Designing an antibody against acetyl-CoA acetyltransferase, mutant by mutant

The target is acetyl-CoA acetyltransferase from Acetobacteraceae, and the binder is an antibody Fv with one heavy and one light chain, each numbered sequentially from its first residue.

Target sequence: MALTLQSAPAIATTVHSSDDAAVKAVTEQFATDLAKGDLKAISLLYTGDAKLLPPNATAISGRAAILTYFKKNLRPDLVARAKFSHYEIYGGGDAATSMSEMEMYDGKGRVVERGRQIIVLIKQGGEWKIHRDMWSDNTPTMACN

Starting binder: VH: EVQLVESGGGLIQPGGSLRLSCAASGFTDDDDDTSWVRQAPGKGLEWVSVIYSGGSTYYADSVKGRFTISRDNSKNTLYLQMSSLRAEDTAVYYCARLTFTLDFYWGQGTMVTVSS VL: DIQMTQSPFTLSASVGDRVTITCRASQSINPVLNWYQQKPGKAPKLLIYAADDRASGVPSRFSGSESGTDFTLTISSLQPEDFATYYCQQFANYPYTFGQGTKVEIK

Folding the sequences together gives this model.
Amino acid sequence: MALTLQSAPAIATTVHSSDDAAVKAVTEQFATDLAKGDLKAISLLYTGDAKLLPPNATAISGRAAILTYFKKNLRPDLVARAKFSHYEIYGGGDAATSMSEMEMYDGKGRVVERGRQIIVLIKQGGEWKIHRDMWSDNTPTMACN
Amino acid sequence: EVQLVESGGGLIQPGGSLRLSCAASGFTDDDDDTSWVRQAPGKGLEWVSVIYSGGSTYYADSVKGRFTISRDNSKNTLYLQMSSLRAEDTAVYYCARLTFTLDFYWGQGTMVTVSS
Amino acid sequence: DIQMTQSPFTLSASVGDRVTITCRASQSINPVLNWYQQKPGKAPKLLIYAADDRASGVPSRFSGSESGTDFTLTISSLQPEDFATYYCQQFANYPYTFGQGTKVEIK
């Protein structure tokens, strides 16, 4: 692989439209499964040795640890729905990144978390899976009057 | 009914090698994590290693470079290849399996004694 | 490494007592913490996962709680079968470290 100083990627990774849609579908499936409260299904979107990289905390390493984290942090009384938008997807073939903006809502439709997410995905057994999941928290801390 | 059965423990001299096996039966999920946890006599529990369904492996620093975890899915068997054994490796070695319902299943353990 | 400091090492109690065991993590583990019971000569048995969720088949007298990096296992009314050693384990990040254990003995 030869690296060049150009305005566009010169790395041998080809971006495919079907890969972009498949990569995006993983994050959309997260939102679908969250709305059902199906945390097992959410955990299966991750590789076995995936990591969550939450702000201001230790990494959460391994799919079972991730499921445990979700059982505490995506409880139905705290988070009922997620919305992802403004996708930027790069790569394809067997590895990709996806960046998006996210909003999390409680059961009354109030925003309880806002952030920006970047995830690394790899293809395992023909399926795109989340391998690294990092987000920032930009939920407003606005004071009431 | 699920079961994990460890075997292959025994007495070995320092610097020796030994392979532990863990036969699994009754499990329905291919994506379970399987691991080794050890307990020195009269001491607490120590995590040793894990292998994931995708083949990735991780180790405690105390065994890294000396122990290798592996599995043979055709035999439903987990292995721990131990080399350069030391007296401090003396322990009961448990095979443990974590399911997607977050149940942690344990075998009965196999004893490894490293002594001159 | 995330260190788990468990106390007390030994606890003497009578049947019917309320028993409290504590475990402190050296850093945040986002309550990814398990509690285990182990009887002599036996493998550990999972009691609590996610700091406060009882594993399948575990009696309701067992409960867990957390505050920050402090975790507590409570046995509300100790039964004869509860005399055992109890371990916490952080399960957030490698290595998945255990506390040193608490032996609950008959007074």

Every structure here is computed, and every outcome is a predicted change in binding rather than a measured one.

The first mutant combines heavy G54N + light N30V + light N93D, and it is predicted to engage the target more strongly than the starting design does. All three substitutions are carried forward. Heavy position 54, in CDR-H2, had no steady contact; N54 now hydrogen-bonds to the target's D49. In CDR-L1, V30 keeps N30's contacts with the target's I60 and Y69 and adds A57. In CDR-L3, D93 still touches A59 and hydrogen-bonds to S61, much as N93 did. The new polar contact at D49 and the less polar V30 may both help, but the three changes arrive together, so none can claim the credit.

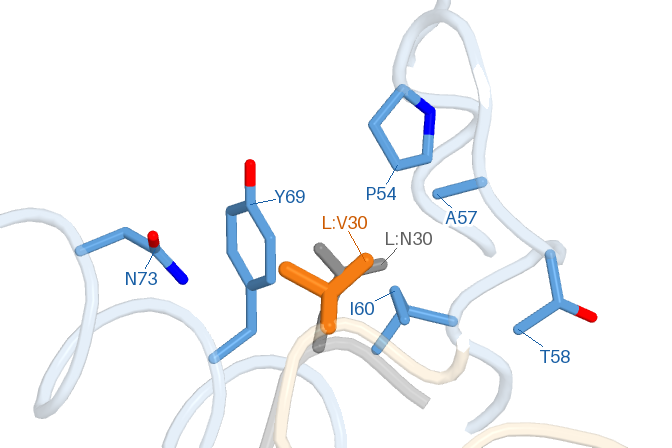
Light N30V, with the old side chain in gray, the new one in orange and target residues including A57, I60 and Y69 in blue. Here and below, any dashes link polar atoms that lie close in one sampled model; the text follows the consensus of the predictions, so the two can differ.

Next comes light D93S alone, in CDR-L3. Set against the current lead, it underperforms in the prediction, so D93 stays. D93 rests on the target's A59 and hydrogen-bonds to S61, whereas S93 has only faint contact with either. Nearby, light S28 loses its contacts with the target's A57 and T58, although heavy D31 gains a salt bridge with R63. A likely reason is size: serine is shorter than aspartate and may not reach as well.

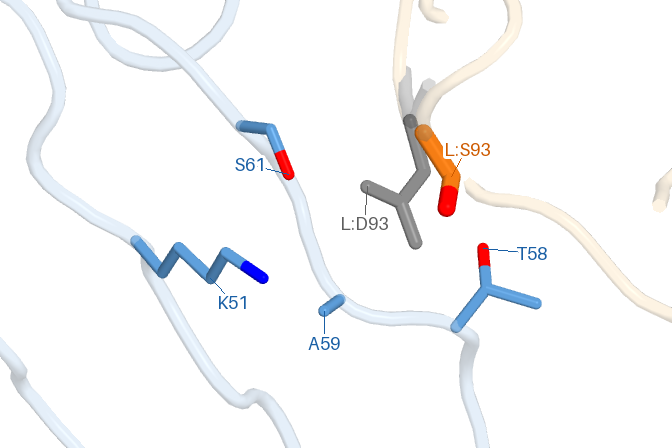
Light D93S beside the target's K51, T58, A59 and S61.

The next mutant is heavy S56G + light A50L + light A92G. On this combination, predicted binding suffers badly, and the lead is unchanged. In CDR-H2, S56 hydrogen-bonds to the target's D49; G56 has no side chain to do so and hardly meets it. In CDR-L2, L50 keeps A50's backbone hydrogen bond to K72 and adds contact with T68. In CDR-L3, G92 keeps A92's backbone pairing with S61. The lost polar contact at D49 is a plausible part of the cost, but the trial cannot separate the three substitutions.

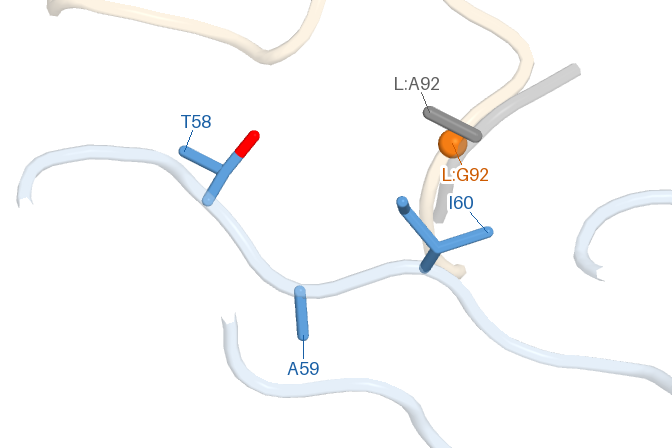
Light A92G, with the target's T58, A59 and I60.

Light V32R + light F91L + light Y94N changes one residue in CDR-L1 and two in CDR-L3. In this mutant, predicted target binding is greatly diminished, and none of the three is kept. In the lead, V32 sits against the target's A65, T68 and Y69, F91 against A64 and A65, and Y94 against S61. The model finds no reliable placement for the mutant, so there are no new contacts to interpret. Arginine does bring a positive charge to a spot where valine met A65, which may be unwelcome, but the blame cannot be divided.

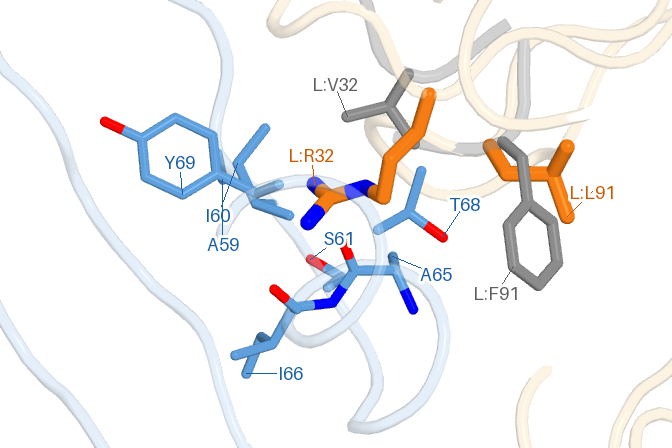
Light V32R and F91L, laid onto the earlier design's pose, near target residues including A65, T68 and Y69.

Light D52Y + light F91L pairs a CDR-L2 change with one in CDR-L3. The predictions render this binder far less sticky toward the target, and the lead stands. D52 holds a salt bridge with the target's K72, while Y52 makes no steady contact. F91 lies against A64 and A65, while L91 only grazes S61 and A65. Tyrosine has no negative charge to offer K72, which may explain part of the drop, though F91L changes at the same time.

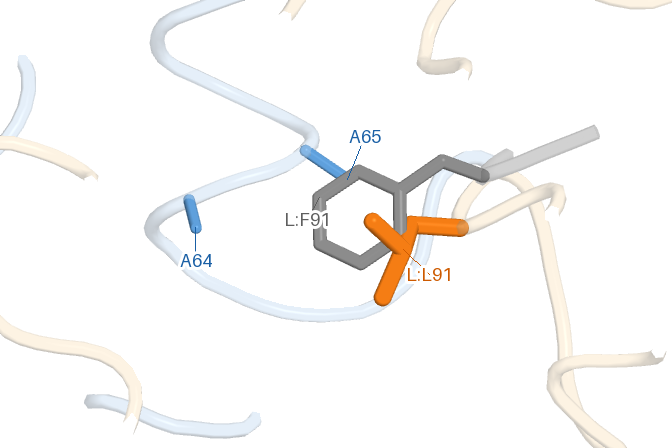
Light F91L, with the target's A64 and A65.

Heavy F100Y + light D93I alters the CDR-H3 and CDR-L3 loops together. Our model suggests that the pair strongly hinders recognition of the target, so both residues revert. F100 nestles against the target's K40, L44 and R63; Y100 keeps only K40. D93 had A59 and a hydrogen bond to S61, which I93 exchanges for contact with T58. Tyrosine's added hydroxyl may suit the surface around L44 poorly, and isoleucine cannot replace aspartate's side-chain hydrogen bond. Which matters more is not resolved.

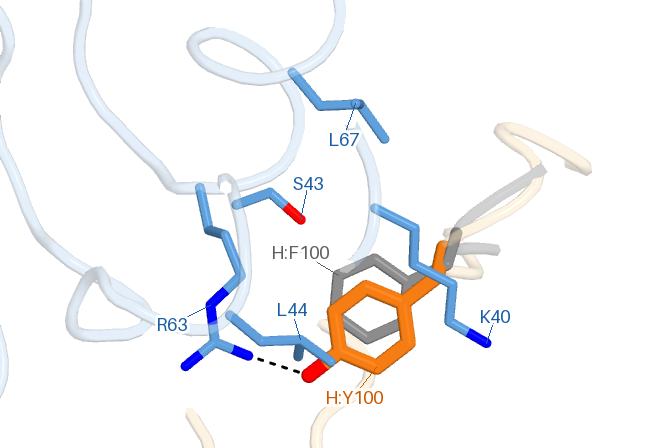
Heavy F100Y, with target residues including K40, L44, R63 and L67.

Heavy F100I + heavy L102D places both substitutions in CDR-H3. The mutant is predicted to engage the target less strongly than the current lead, which remains in place. I100 loses F100's side-chain contacts with the target's K40, L44 and R63, leaving a backbone hydrogen bond to K40. L102 had rested on L67 and T68; D102 instead forms a salt bridge with K71. One new charge pair may not repay the hydrophobic contact given up, but the two changes are not tested apart.

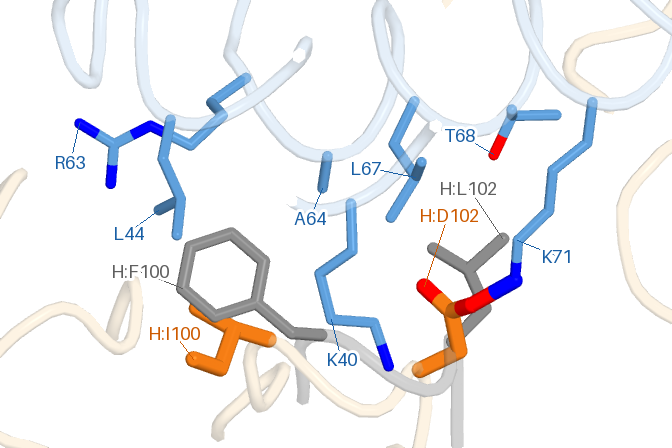
Heavy F100I and L102D, with target residues including K40, L44, L67 and K71.

Heavy F100L + light Y96F trades one aromatic residue for an aliphatic one in CDR-H3 and removes a hydroxyl in CDR-L3. Set against the current lead, it outperforms in the prediction, and both substitutions are carried forward. L100 keeps F100's contacts with the target's K40, L44 and R63 and adds L67. F96 loses Y96's hydrogen bond to the backbone of S61 and is left with slight contact there. Elsewhere, heavy D31 forms a salt bridge with R63, and heavy S53 hydrogen-bonds to the same residue. Leucine's hydrophobic side chain seems well matched to L44 and L67, though Y96F may also contribute.

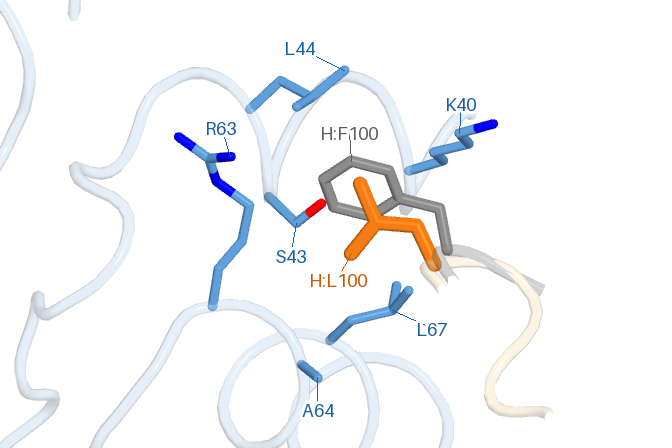
Heavy F100L, with target residues including K40, L44, R63 and L67.

Light D93N returns this CDR-L3 position to its original residue. On this substitution, predicted binding is about unaffected, and D93 stays in the lead. D93 now has a salt bridge with the target's K51, which N93 cannot form. N93 does keep the contact with A59 and the hydrogen bond to S61. The charge pair therefore seems to add little here, and the contacts shared by both residues may matter more.

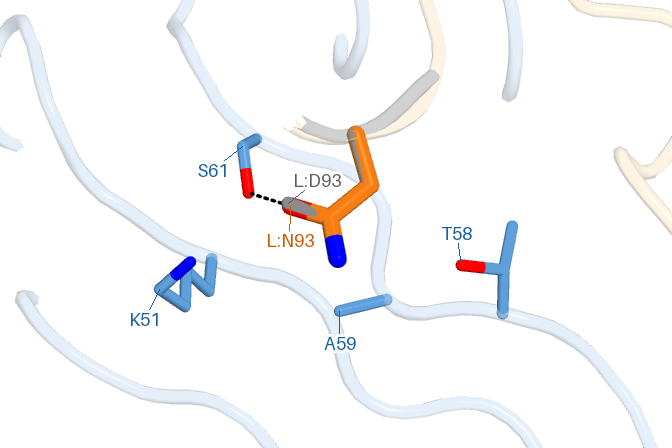
Light D93N beside the target's K51, T58, A59 and S61.

Heavy D33S + light I29F joins a CDR-H1 change to one in CDR-L1. In this mutant, predicted target binding is diminished, and the lead is kept. D33 has only light contact with the target's R63 and A64, and S33 has none that is steady. F29 still rests against T58, as I29 did. The clearer shift is nearby, where heavy D31 and heavy S53 both lose their polar contacts with R63. Removing a negative charge close to positively charged R63 may contribute, but I29F is not ruled out.

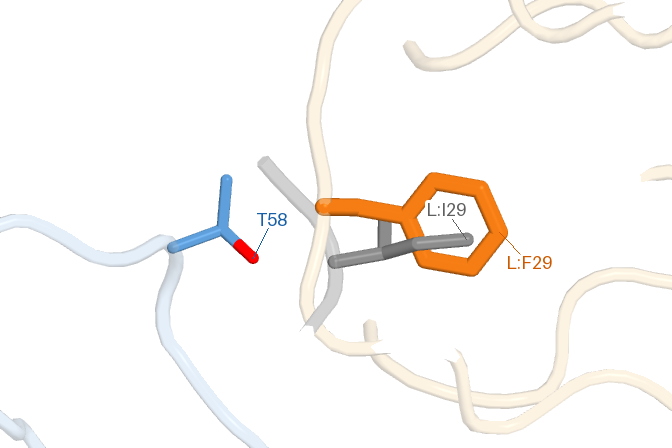
Light I29F, with the target's T58.

Heavy S53Q + light V32M + light D93M touches CDR-H2, CDR-L1 and CDR-L3. The predictions render this binder far less sticky toward the target, so nothing is carried forward. S53 hydrogen-bonds to the target's R63, while Q53 has no steady contact. M32 keeps V32's contacts with I60, A65 and T68 and adds Y69. M93 loses the salt bridge with K51 and the hydrogen bond to S61, keeping only weak contact nearby. Methionine cannot supply aspartate's polar contacts, a likely part of the loss, but the shares remain unknown.

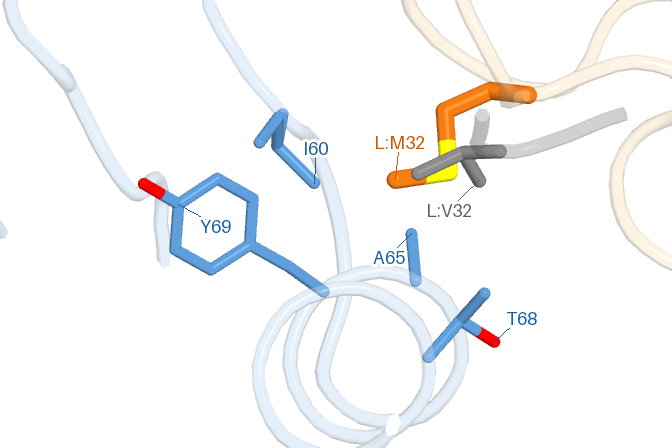
Light V32M, with the target's I60, A65, T68 and Y69.

Heavy L100I + light D93P alters CDR-H3 and CDR-L3 again. Our model suggests that the pair hinders recognition of the target, and the lead holds. I100 keeps L100's contacts with the target's K40, L44 and R63 but loses L67. P93 gives up K51, A59 and S61 for contact with T58. Light S28 also loses its contacts with A57 and T58. Proline has no polar side chain to hydrogen-bond with S61, which may matter, but the change at heavy 100 could weigh as much.

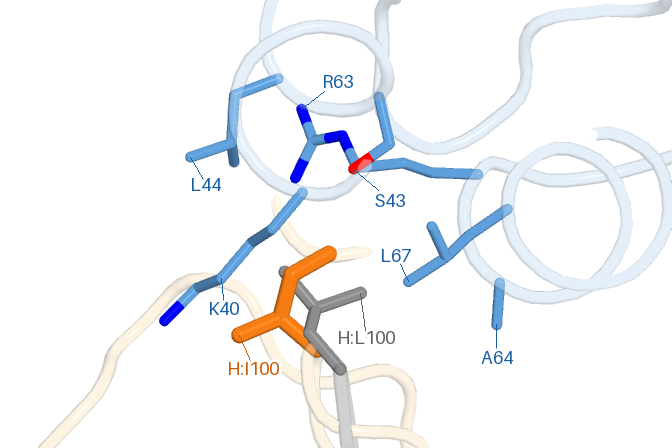
Heavy L100I, with target residues including K40, L44, R63 and L67.

Light P31N is a single substitution in CDR-L1. It is predicted to engage the target more strongly than the current lead does, and N31 is carried forward. P31 rested only against the target's K72. N31 keeps that contact, adds T68, and hydrogen-bonds to the backbone of T68. Light D53 and light E66 also gain salt bridges with K71 and K72, while a few contacts at A57 and T58 disappear. With nothing else changed, the gain belongs to this substitution, probably because asparagine's polar side chain can form a hydrogen bond that proline's cannot.

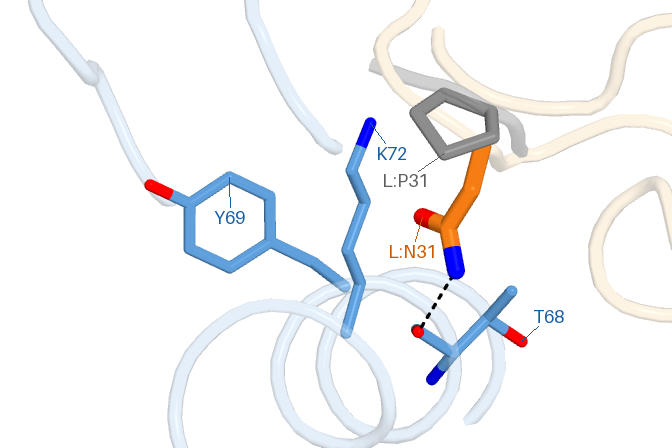
Light P31N, with the target's T68, Y69 and K72.

Heavy Y52K + heavy S53R + light N31I changes two neighbors in CDR-H2 and the CDR-L1 residue just discussed. Set against the current lead, it underperforms by a wide margin in the prediction, and all three are dropped. Y52 rests on the target's G48, D49 and G62; K52 hydrogen-bonds to the backbone of G48 and still touches D49, but loses G62. R53 lacks S53's hydrogen bond to R63. I31 still meets T68 and K72 without N31's hydrogen bond. Setting an arginine near R63 may invite repulsion between like charges, though no single change can be blamed.

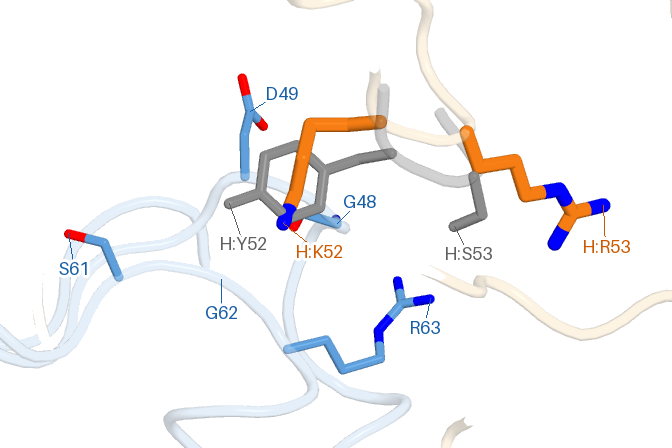
Heavy Y52K and S53R, with target residues including G48, D49, G62 and R63.

Light F91I swaps an aromatic residue for an aliphatic one in CDR-L3. On this substitution, predicted binding is about unaffected, and F91 is retained. F91 lies against the target's A65 and T68, while I91 has only slight contact with S61 and A65. Heavy L100 also loses its contact with L67. The contacts do not explain why so little changes.

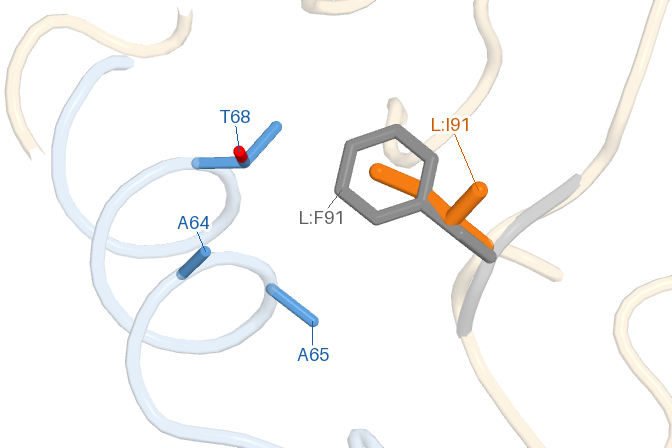
Light F91I, with the target's A64, A65 and T68.

The overall best is therefore the P31N mutant, which carries heavy G54N and F100L with light N30V, P31N, D93 and Y96F. It is predicted to bind far better than the starting design.

Final binder: VH: EVQLVESGGGLIQPGGSLRLSCAASGFTDDDDDTSWVRQAPGKGLEWVSVIYSNGSTYYADSVKGRFTISRDNSKNTLYLQMSSLRAEDTAVYYCARLTLTLDFYWGQGTMVTVSS VL: DIQMTQSPFTLSASVGDRVTITCRASQSIVNVLNWYQQKPGKAPKLLIYAADDRASGVPSRFSGSESGTDFTLTISSLQPEDFATYYCQQFADYPFTFGQGTKVEIK

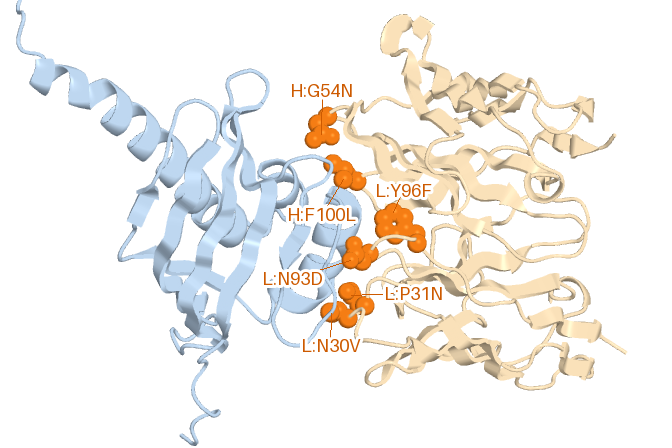
The whole final complex, with the target in pale blue, the binder in pale orange and the side chains that differ from the start shown as orange spheres.

What does this target seem to want? On the heavy chain, the predictions favor hydrophobic CDR-H3 side chains at 98, 100 and 102, facing the target's L44, A64 and L67. Leucine at 100 is in the best design; tyrosine and isoleucine there appear only in weaker combinations, as does aspartate at 102. In CDR-H2, Y52, N54, S56 and Y58 gather around D49, with polar groups suited to it. D31 and S53 serve R63, where an acid or a small polar residue looks sensible and added positive charge looks risky.

On the light chain, the clearest lesson is N31, a polar side chain that reaches T68. Position 93 favors aspartate or asparagine, which score alike in prediction; serine alone is worse, and isoleucine, methionine and proline appear only in losing combinations. V32 offers a modest hydrophobic contact, and replacing it with arginine or methionine is unpromising but never tested alone. Position 91 tolerates isoleucine, so its aromatic ring does not look essential. Acids at D53 and E66 suit the lysines K71 and K72. Above all, the predictions favor keeping hydrophobic side chains on the greasy patch, polar or acidic ones beside R63 and the lysines, and caution about trading either for the other.